Q: The target is a bacterial PD(D/E)XK endonuclease domain-containing protein: MDHHTKTEGDLGVLKAQVDLYTKGYMILLPHTEHAPFDLVIYKNGVFKRVQVKYREVSSKEILEIRFRSVYSNTKGIVSTDVNKDEIDVYCVYCPNTDECYYFNPKKLHNKSLNLRVEIPKNNQLAHIKYASDYREVP

The starting antibody Fv, numbered sequentially along its heavy (H:) and light (L:) chains, is: VH: EVQLVQSGAEVKKPGASVKVSCKASGYTLTWYLMHWVRQAPGQGLEWIGYILPQAGVITYRRKFQGRVTMTADTSTSTVYMELSSLRSEDTAVYYCARFLVSYLGLIYWGQGTLVTVSS VL: DVQVTQSPSSLSASVGDRVTITCRSSQSLLFYNGKNRLSWYLHKPGKAPQLLIYEASNRASGVPDRFSGSGSGTDFTLTISSLQPEDFATYYCQQDFRFPWTFGQGTKVEIK

Predicted complex (target, then binder):
Amino acid sequence: MDHHTKTEGDLGVLKAQVDLYTKGYMILLPHTEHAPFDLVIYKNGVFKRVQVKYREVSSKEILEIRFRSVYSNTKGIVSTDVNKDEIDVYCVYCPNTDECYYFNPKKLHNKSLNLRVEIPKNNQLAHIKYASDYREVP
Amino acid sequence: EVQLVQSGAEVKKPGASVKVSCKASGYTLTWYLMHWVRQAPGQGLEWIGYILPQAGVITYRRKFQGRVTMTADTSTSTVYMELSSLRSEDTAVYYCARFLVSYLGLIYWGQGTLVTVSS
Amino acid sequence: DVQVTQSPSSLSASVGDRVTITCRSSQSLLFYNGKNRLSWYLHKPGKAPQLLIYEASNRASGVPDRFSGSGSGTDFTLTISSLQPEDFATYYCQQDFRFPWTFGQGTKVEIK
Repeated sequence: MDHHTKTEGDLGVLKAQVDLYTKGYMILLPHTEHAPFDLVIYKNGVFKRVQVKYREVSSKEILEIRFRSVYSNTKGIVSTDVNKDEIDVYCVYCPNTDECYYFNPKKLHNKSLNLRVEIPKNNQLAHIKYASDYREVP
Repeated sequence: EVQLVQSGAEVKKPGASVKVSCKASGYTLTWYLMHWVRQAPGQGLEWIGYILPQAGVITYRRKFQGRVTMTADTSTSTVYMELSSLRSEDTAVYYCARFLVSYLGLIYWGQGTLVTVSS
Repeated sequence: DVQVTQSPSSLSASVGDRVTITCRSSQSLLFYNGKNRLSWYLHKPGKAPQLLIYEASNRASGVPDRFSGSGSGTDFTLTISSLQPEDFATYYCQQDFRFPWTFGQGTKVEIK
């Protein structure tokens, strides 16, 4: 266990496999680690390429889904976009909820999406986007 | 023929630990989720958690978090559930069960292992 | 956590009777794909549980057609159209919509 799941990314991919398998998908793994996707799912004659990300909830119960990578170097801030041409499904595993959330990369607008993580509550705020609404493969 | 064969009944004192084994045959263990479910006397079924044996990925029901450990040995096709700090309310029949995607449910079950916790 | 609650907790019936057991969930079990993640199990003392119905209405392999499941969202029903002597047992509904998976408290069906 520890050697295969030490990185957060590896755990995310494994949890996505469990979630997708439980939802009735066959899981196909790339032979090499250089594929532009982490896994392929198959159901009813349809194949979809899945990229998985690992994201923790912020201190305000918000799960931020970033559709670009941001890092800094000696020359400033660098941002790179998700490759939407190579990916059919963008999956985010959240360790705080132990759930996977799914997005259509072609409907992403190259920005972040903030989702409130719901623990069963009766007094939801209006107009809040909730992570629980993204539990199915689009 | 798929079979799940569990270890035999155990009698334990409060505070001890128990490790129940579930040996799988008739399929390759690594790719199938193994769930654990228990039933205390006079009570209903209670889900404990699962393991994906190939990578040891787990989820436990919160009430067992910190007391339960699930492991797998793919070379012997065996999964294990260890429950520590035993209490009398842990007296139950413990089942391993395999989830099967074609039926979206727990299809193959072990025969059950009675764990009795008494002073 | 998602709770599922069965009714009745027990019942007595004769061979040949129609038996109906209900299961109510604390939240909807309907996924966007139109499927309800609700299963029914049969359990006899000394034996392992047996899957009867998955996705609310699909019979598992080898389950007699006298067993049927129906319902959607929060309300589900297991029906045994003509009770047989081998059908007295405890029946459980179970949700696999969200972890932790939960079972109903059970419905014990006894033959008169």

A: Every structure and binding outcome here is predicted by modelling rather than measured.

Q: Does histidine in place of L:Phe31 make this a better binder?

A: No, a far worse one is predicted. In CDR-L1, the phenylalanine rests against target Lys23, Arg135 and Glu136. The histidine design has no reliable pose, so it is only an inference that a polar side chain sits badly among those charged residues.

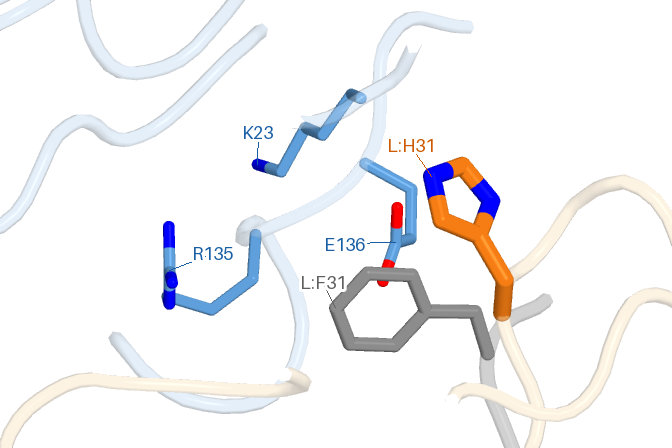
Histidine (orange) in place of L:Phe31 (gray), with target Lys23, Arg135 and Glu136 in blue. Only one of the repeated predictions is pictured each time, with dashes for its possible hydrogen bonds; the text follows the consensus of the predictions, so the two can differ.

Q: Does binding get worse or better with arginine in place of H:Tyr50?

A: Much worse, most likely. This CDR-H2 tyrosine hydrogen-bonds to target Lys15 and touches target Val18. The arginine's contacts are uncertain, but its positive charge could repel the lysine.

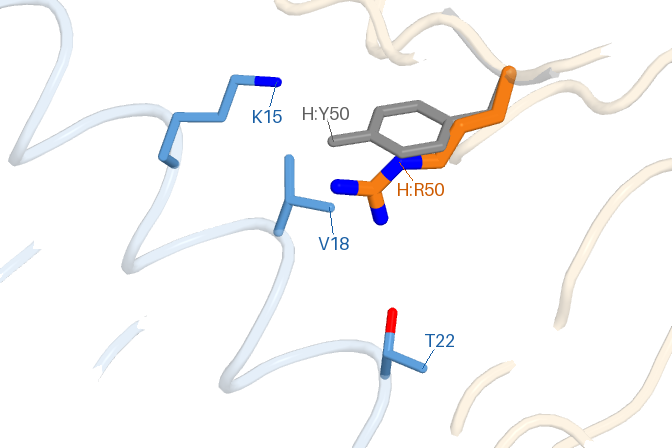
Arginine in place of H:Tyr50, overlaid on the earlier pose, with target Lys15, Val18 and Thr22.

Q: Is valine in place of H:Gly56 likely to make the binder stickier?

A: No, likely less sticky. The glycine has no stable contact with the target, and the valine design cannot be placed reliably, so contacts don't explain this. Glycine may allow CDR-H2 a backbone shape that branched valine resists.

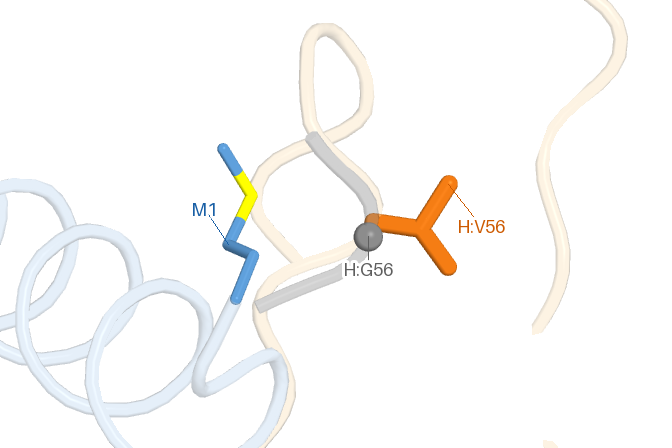
Valine in place of H:Gly56, with target Met1.

Q: Would arginine in place of H:Ala55 hurt binding?

A: Yes, it's predicted to hurt badly. This CDR-H2 alanine sits against target Leu14. No trustworthy pose emerges with arginine, whose long, charged side chain plausibly suits a small hydrophobic contact poorly.

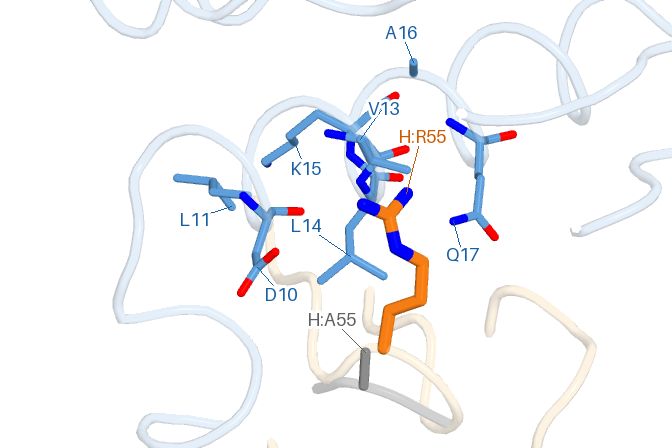
Arginine in place of H:Ala55, overlaid on the earlier pose, with target residues including Leu11, Leu14 and Lys15.

Q: With tyrosine in place of H:Phe99, does the binder attach better than before?

A: No, it's expected to attach less well. The CDR-H3 phenylalanine lies against target Tyr21 and Thr22, with a backbone hydrogen bond to the former. Tyrosine adds only a hydroxyl, which might be costly to bury there, though its placement is unresolved.

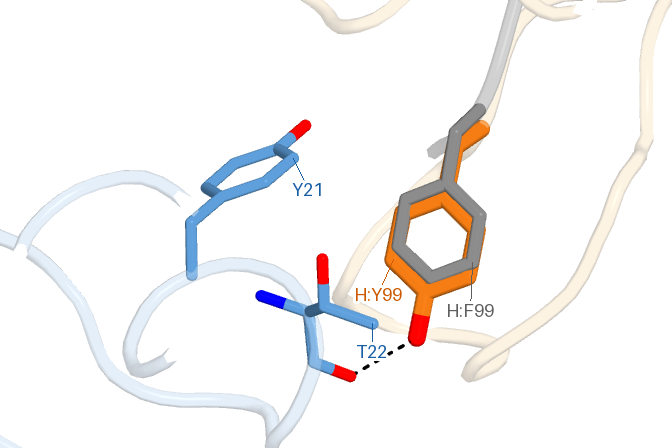
Tyrosine in place of H:Phe99, with target Tyr21 and Thr22.

Q: Does asparagine in place of L:Arg98 improve the binder?

A: No, the prediction is far worse. This CDR-L3 arginine forms a salt bridge with target Glu99, while also lying near the like charge of target Arg135. The new pose is uncertain, but neutral asparagine would remove both effects, suggesting that the attraction outweighs the repulsion.

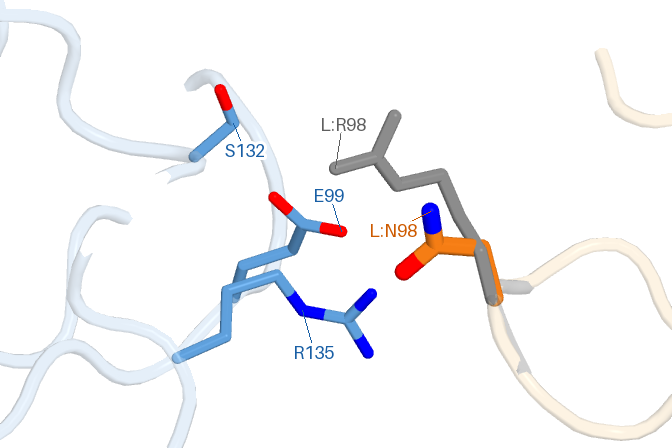
Asparagine in place of L:Arg98, overlaid on the earlier pose, with target Glu99, Ser132 and Arg135.

Q: Is binding worse or better with methionine in place of H:Val57?

A: Far worse, most likely. The valine, in CDR-H2, nestles against Leu14 and Lys15 on a target helix. Methionine is also hydrophobic, so its greater length or lack of branching may be the trouble, although there is no dependable pose to confirm that.

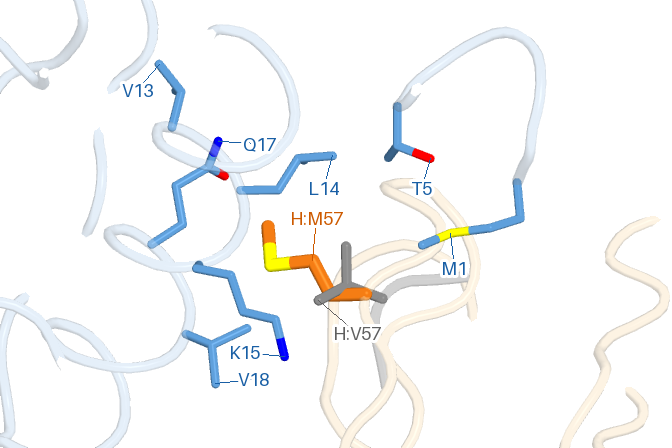
Methionine in place of H:Val57, overlaid on the earlier pose, with target residues including Leu14, Lys15 and Val18.

Q: Is asparagine in place of L:Phe31 likely to make the binder stickier?

A: No, likely much less sticky, so the starting design is still the incumbent. It is unclear what replaces the ring's contacts with target Lys23, Arg135 and Glu136. Like histidine, asparagine may bring polar groups that find no suitable partners in this version of the loop.

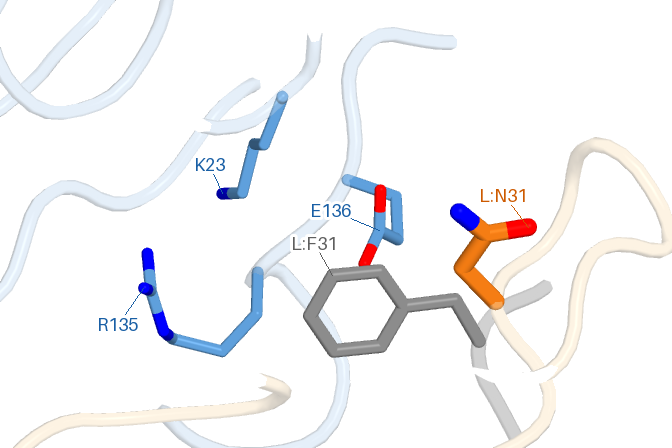
Asparagine in place of L:Phe31, with target Lys23, Arg135 and Glu136.

Q: Would tryptophan in place of L:Phe97 hurt how the binder sticks?

A: No, it should help, actually, and this design becomes the incumbent. The CDR-L3 position keeps its backbone hydrogen bond to target Arg135 and now also packs against that residue. A broader aromatic ring plausibly offers the arginine more surface. Elsewhere, H:Trp31 gains a contact with target Leu29.

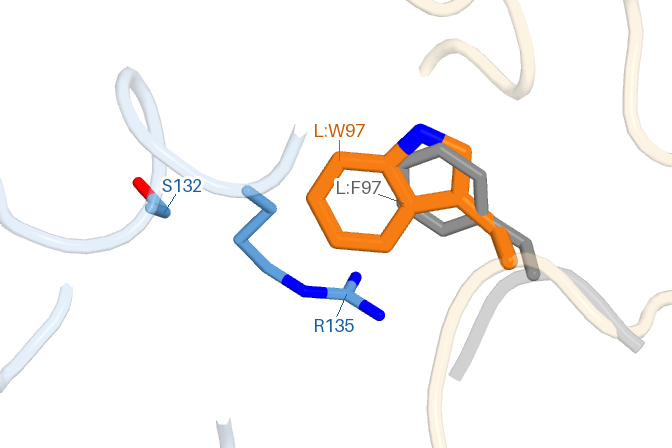
Tryptophan in place of L:Phe97, with target Ser132 and Arg135.

Q: Does methionine in place of H:Leu33 make that incumbent a better binder?

A: No, a much worse one, by prediction. The CDR-H1 leucine fits against target Val18 and Tyr21. The methionine design yields no clear pose; perhaps this patch needs leucine's branched shape as well as its hydrophobicity.

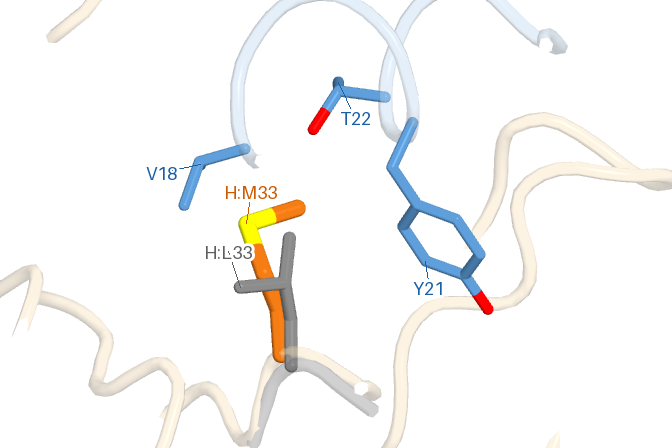
Methionine in place of H:Leu33, overlaid on the earlier pose, with target Val18, Tyr21 and Thr22.

Q: Does binding get worse or better with serine in place of H:Phe99?

A: Far worse, most likely. Serine's contacts cannot be assigned with confidence, but so small and polar a residue probably cannot cover target Tyr21 and Thr22 as the phenyl ring does.

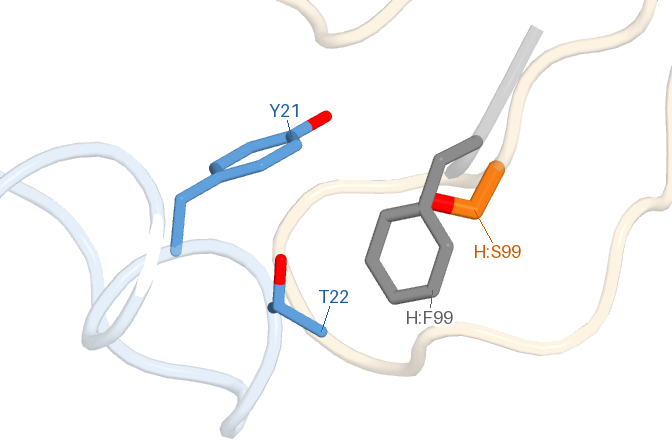
Serine in place of H:Phe99, overlaid on the earlier pose, with target Tyr21 and Thr22.

Q: Is threonine in place of L:Tyr32 likely to make the binder stickier?

A: Yes, likely stickier, and the mutation joins L:Trp97 in the incumbent. The CDR-L1 tyrosine touches and hydrogen-bonds to target Asp133. Threonine instead lies against target Glu136, making both backbone and side-chain hydrogen bonds. Its shorter reach may let the loop settle closer to that acidic residue. The contact between H:Trp31 and target Leu29 disappears.

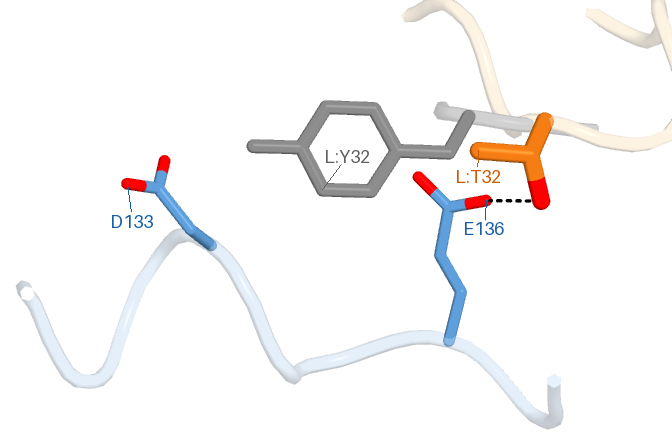
Threonine in place of L:Tyr32, with target Asp133 and Glu136.

Q: Does the binder attach better with methionine in place of H:Phe99?

A: No, it's predicted to attach far less well. Local contacts don't explain it: methionine still meets target Tyr21 and Thr22, and shows a backbone hydrogen bond to that tyrosine which the incumbent's model lacks. Farther off, L:Thr32 loses all its contacts with target Glu136, while L:Asn33 gains a hydrogen bond to that glutamate and H:Leu104 reaches target Lys23. The rigid phenyl ring may help hold the wider interface in position.

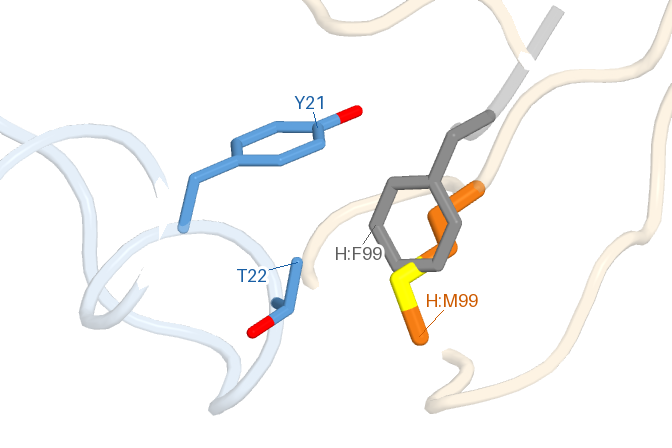
Methionine in place of H:Phe99, with target Tyr21 and Thr22.

Q: Would alanine in place of H:Ile107 hurt binding?

A: No, it should help, and the incumbent now carries it with L:Trp97 and L:Thr32. Neither residue at this CDR-H3 position makes a lasting target contact, so the effect is presumably indirect. H:Val57 gains a contact with target Leu11, perhaps because the smaller side chain lets the antibody sit differently.

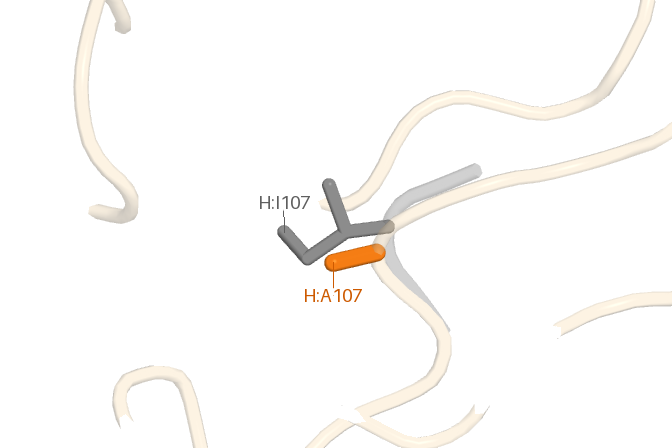
Alanine in place of H:Ile107, with no target residue near enough to draw.

Q: With glutamine in place of L:Trp97, does the binder attach better than before?

A: No, it's expected to attach much less well. In the incumbent, tryptophan retains its backbone hydrogen bond to target Arg135, whereas glutamine only grazes that residue. H:Val57 also loses target Leu11, and H:Val101 loses a backbone hydrogen bond to target Tyr21, though H:Leu52 picks up target Val18. An aromatic residue here may steady CDR-L3 and the overall fit.

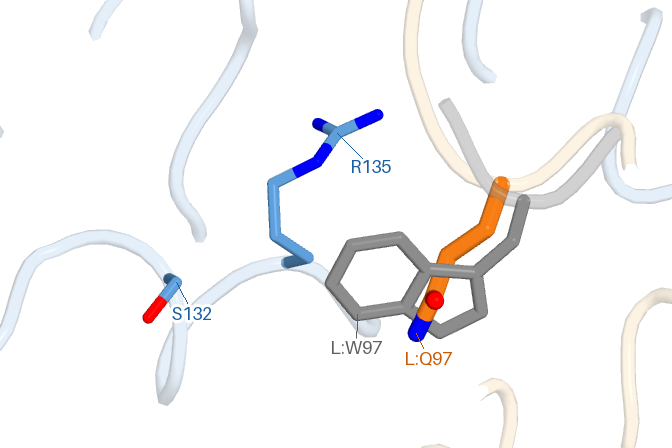
Glutamine in place of L:Trp97, with target Ser132 and Arg135.

Q: Does glycine in place of L:Phe31 make this a better binder?

A: No, it's predicted to be about the same, so the incumbent stays. Phenylalanine contacts target Lys23 and Glu136; glycine merely brushes the glutamate, while L:Trp97 gains packing against it and may compensate. The ring therefore seems dispensable here. Histidine and asparagine may suffer from their polar groups, but those mutations are in the starting design, so the comparison is imperfect.

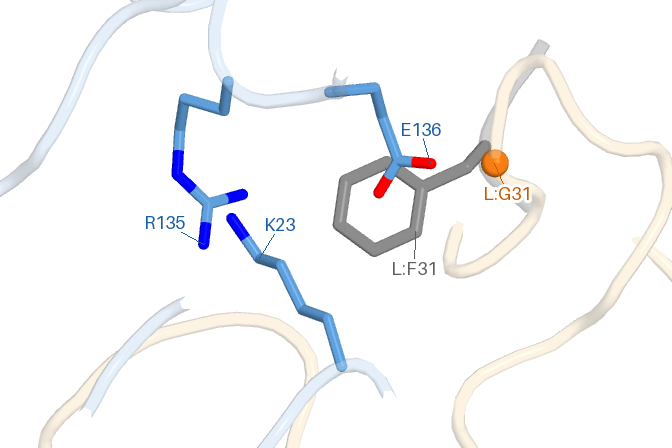
Glycine in place of L:Phe31, with target Lys23, Arg135 and Glu136.

Q: Which design comes out best overall?

A: The one with tryptophan in place of L:Phe97, threonine in place of L:Tyr32 and alanine in place of H:Ile107. It is predicted to bind far better than the start, with moderate confidence in the modelled interface.

Its sequence is: VH: EVQLVQSGAEVKKPGASVKVSCKASGYTLTWYLMHWVRQAPGQGLEWIGYILPQAGVITYRRKFQGRVTMTADTSTSTVYMELSSLRSEDTAVYYCARFLVSYLGLAYWGQGTLVTVSS VL: DVQVTQSPSSLSASVGDRVTITCRSSQSLLFTNGKNRLSWYLHKPGKAPQLLIYEASNRASGVPDRFSGSGSGTDFTLTISSLQPEDFATYYCQQDWRFPWTFGQGTKVEIK

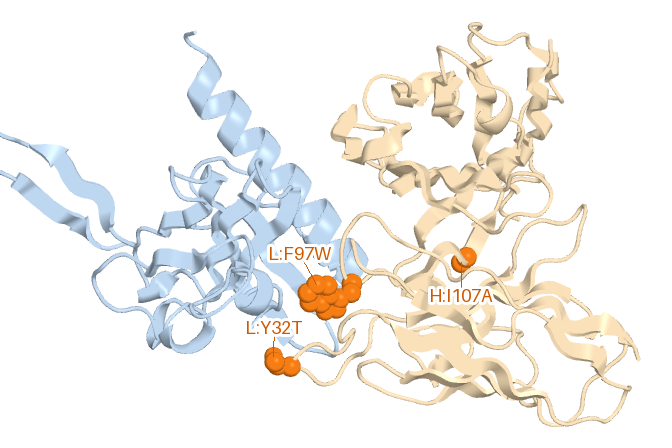
The whole final complex, with the target pale blue, the binder pale orange and the side chains that differ from the start as orange spheres.

Q: What does this target want from a binder?

A: The predictions favor closely fitting hydrophobic residues along the target's helical face, from Leu11 to Thr22: small H:Ala55, branched H:Val57 and H:Leu33, and the plain phenyl ring of H:Phe99. Beside them, H:Tyr50 and H:Thr59 offer neutral hydrogen-bond partners to target Lys15.

On the light chain, they favor positive L:Arg98 opposite target Glu99, a large aromatic at L:Trp97 beside target Arg135, and short, hydroxyl-bearing L:Thr32 against target Glu136. Away from direct contact, they prefer small residues at H:Gly56 and H:Ala107.

They argue against arginine facing target Leu14 or Lys15, methionine as a stand-in for the fitted hydrophobic residues, and polar replacements for H:Phe99 or L:Trp97. L:Phe31 can give way to glycine in the best design, but histidine and asparagine there are predicted to weaken the starting design severely.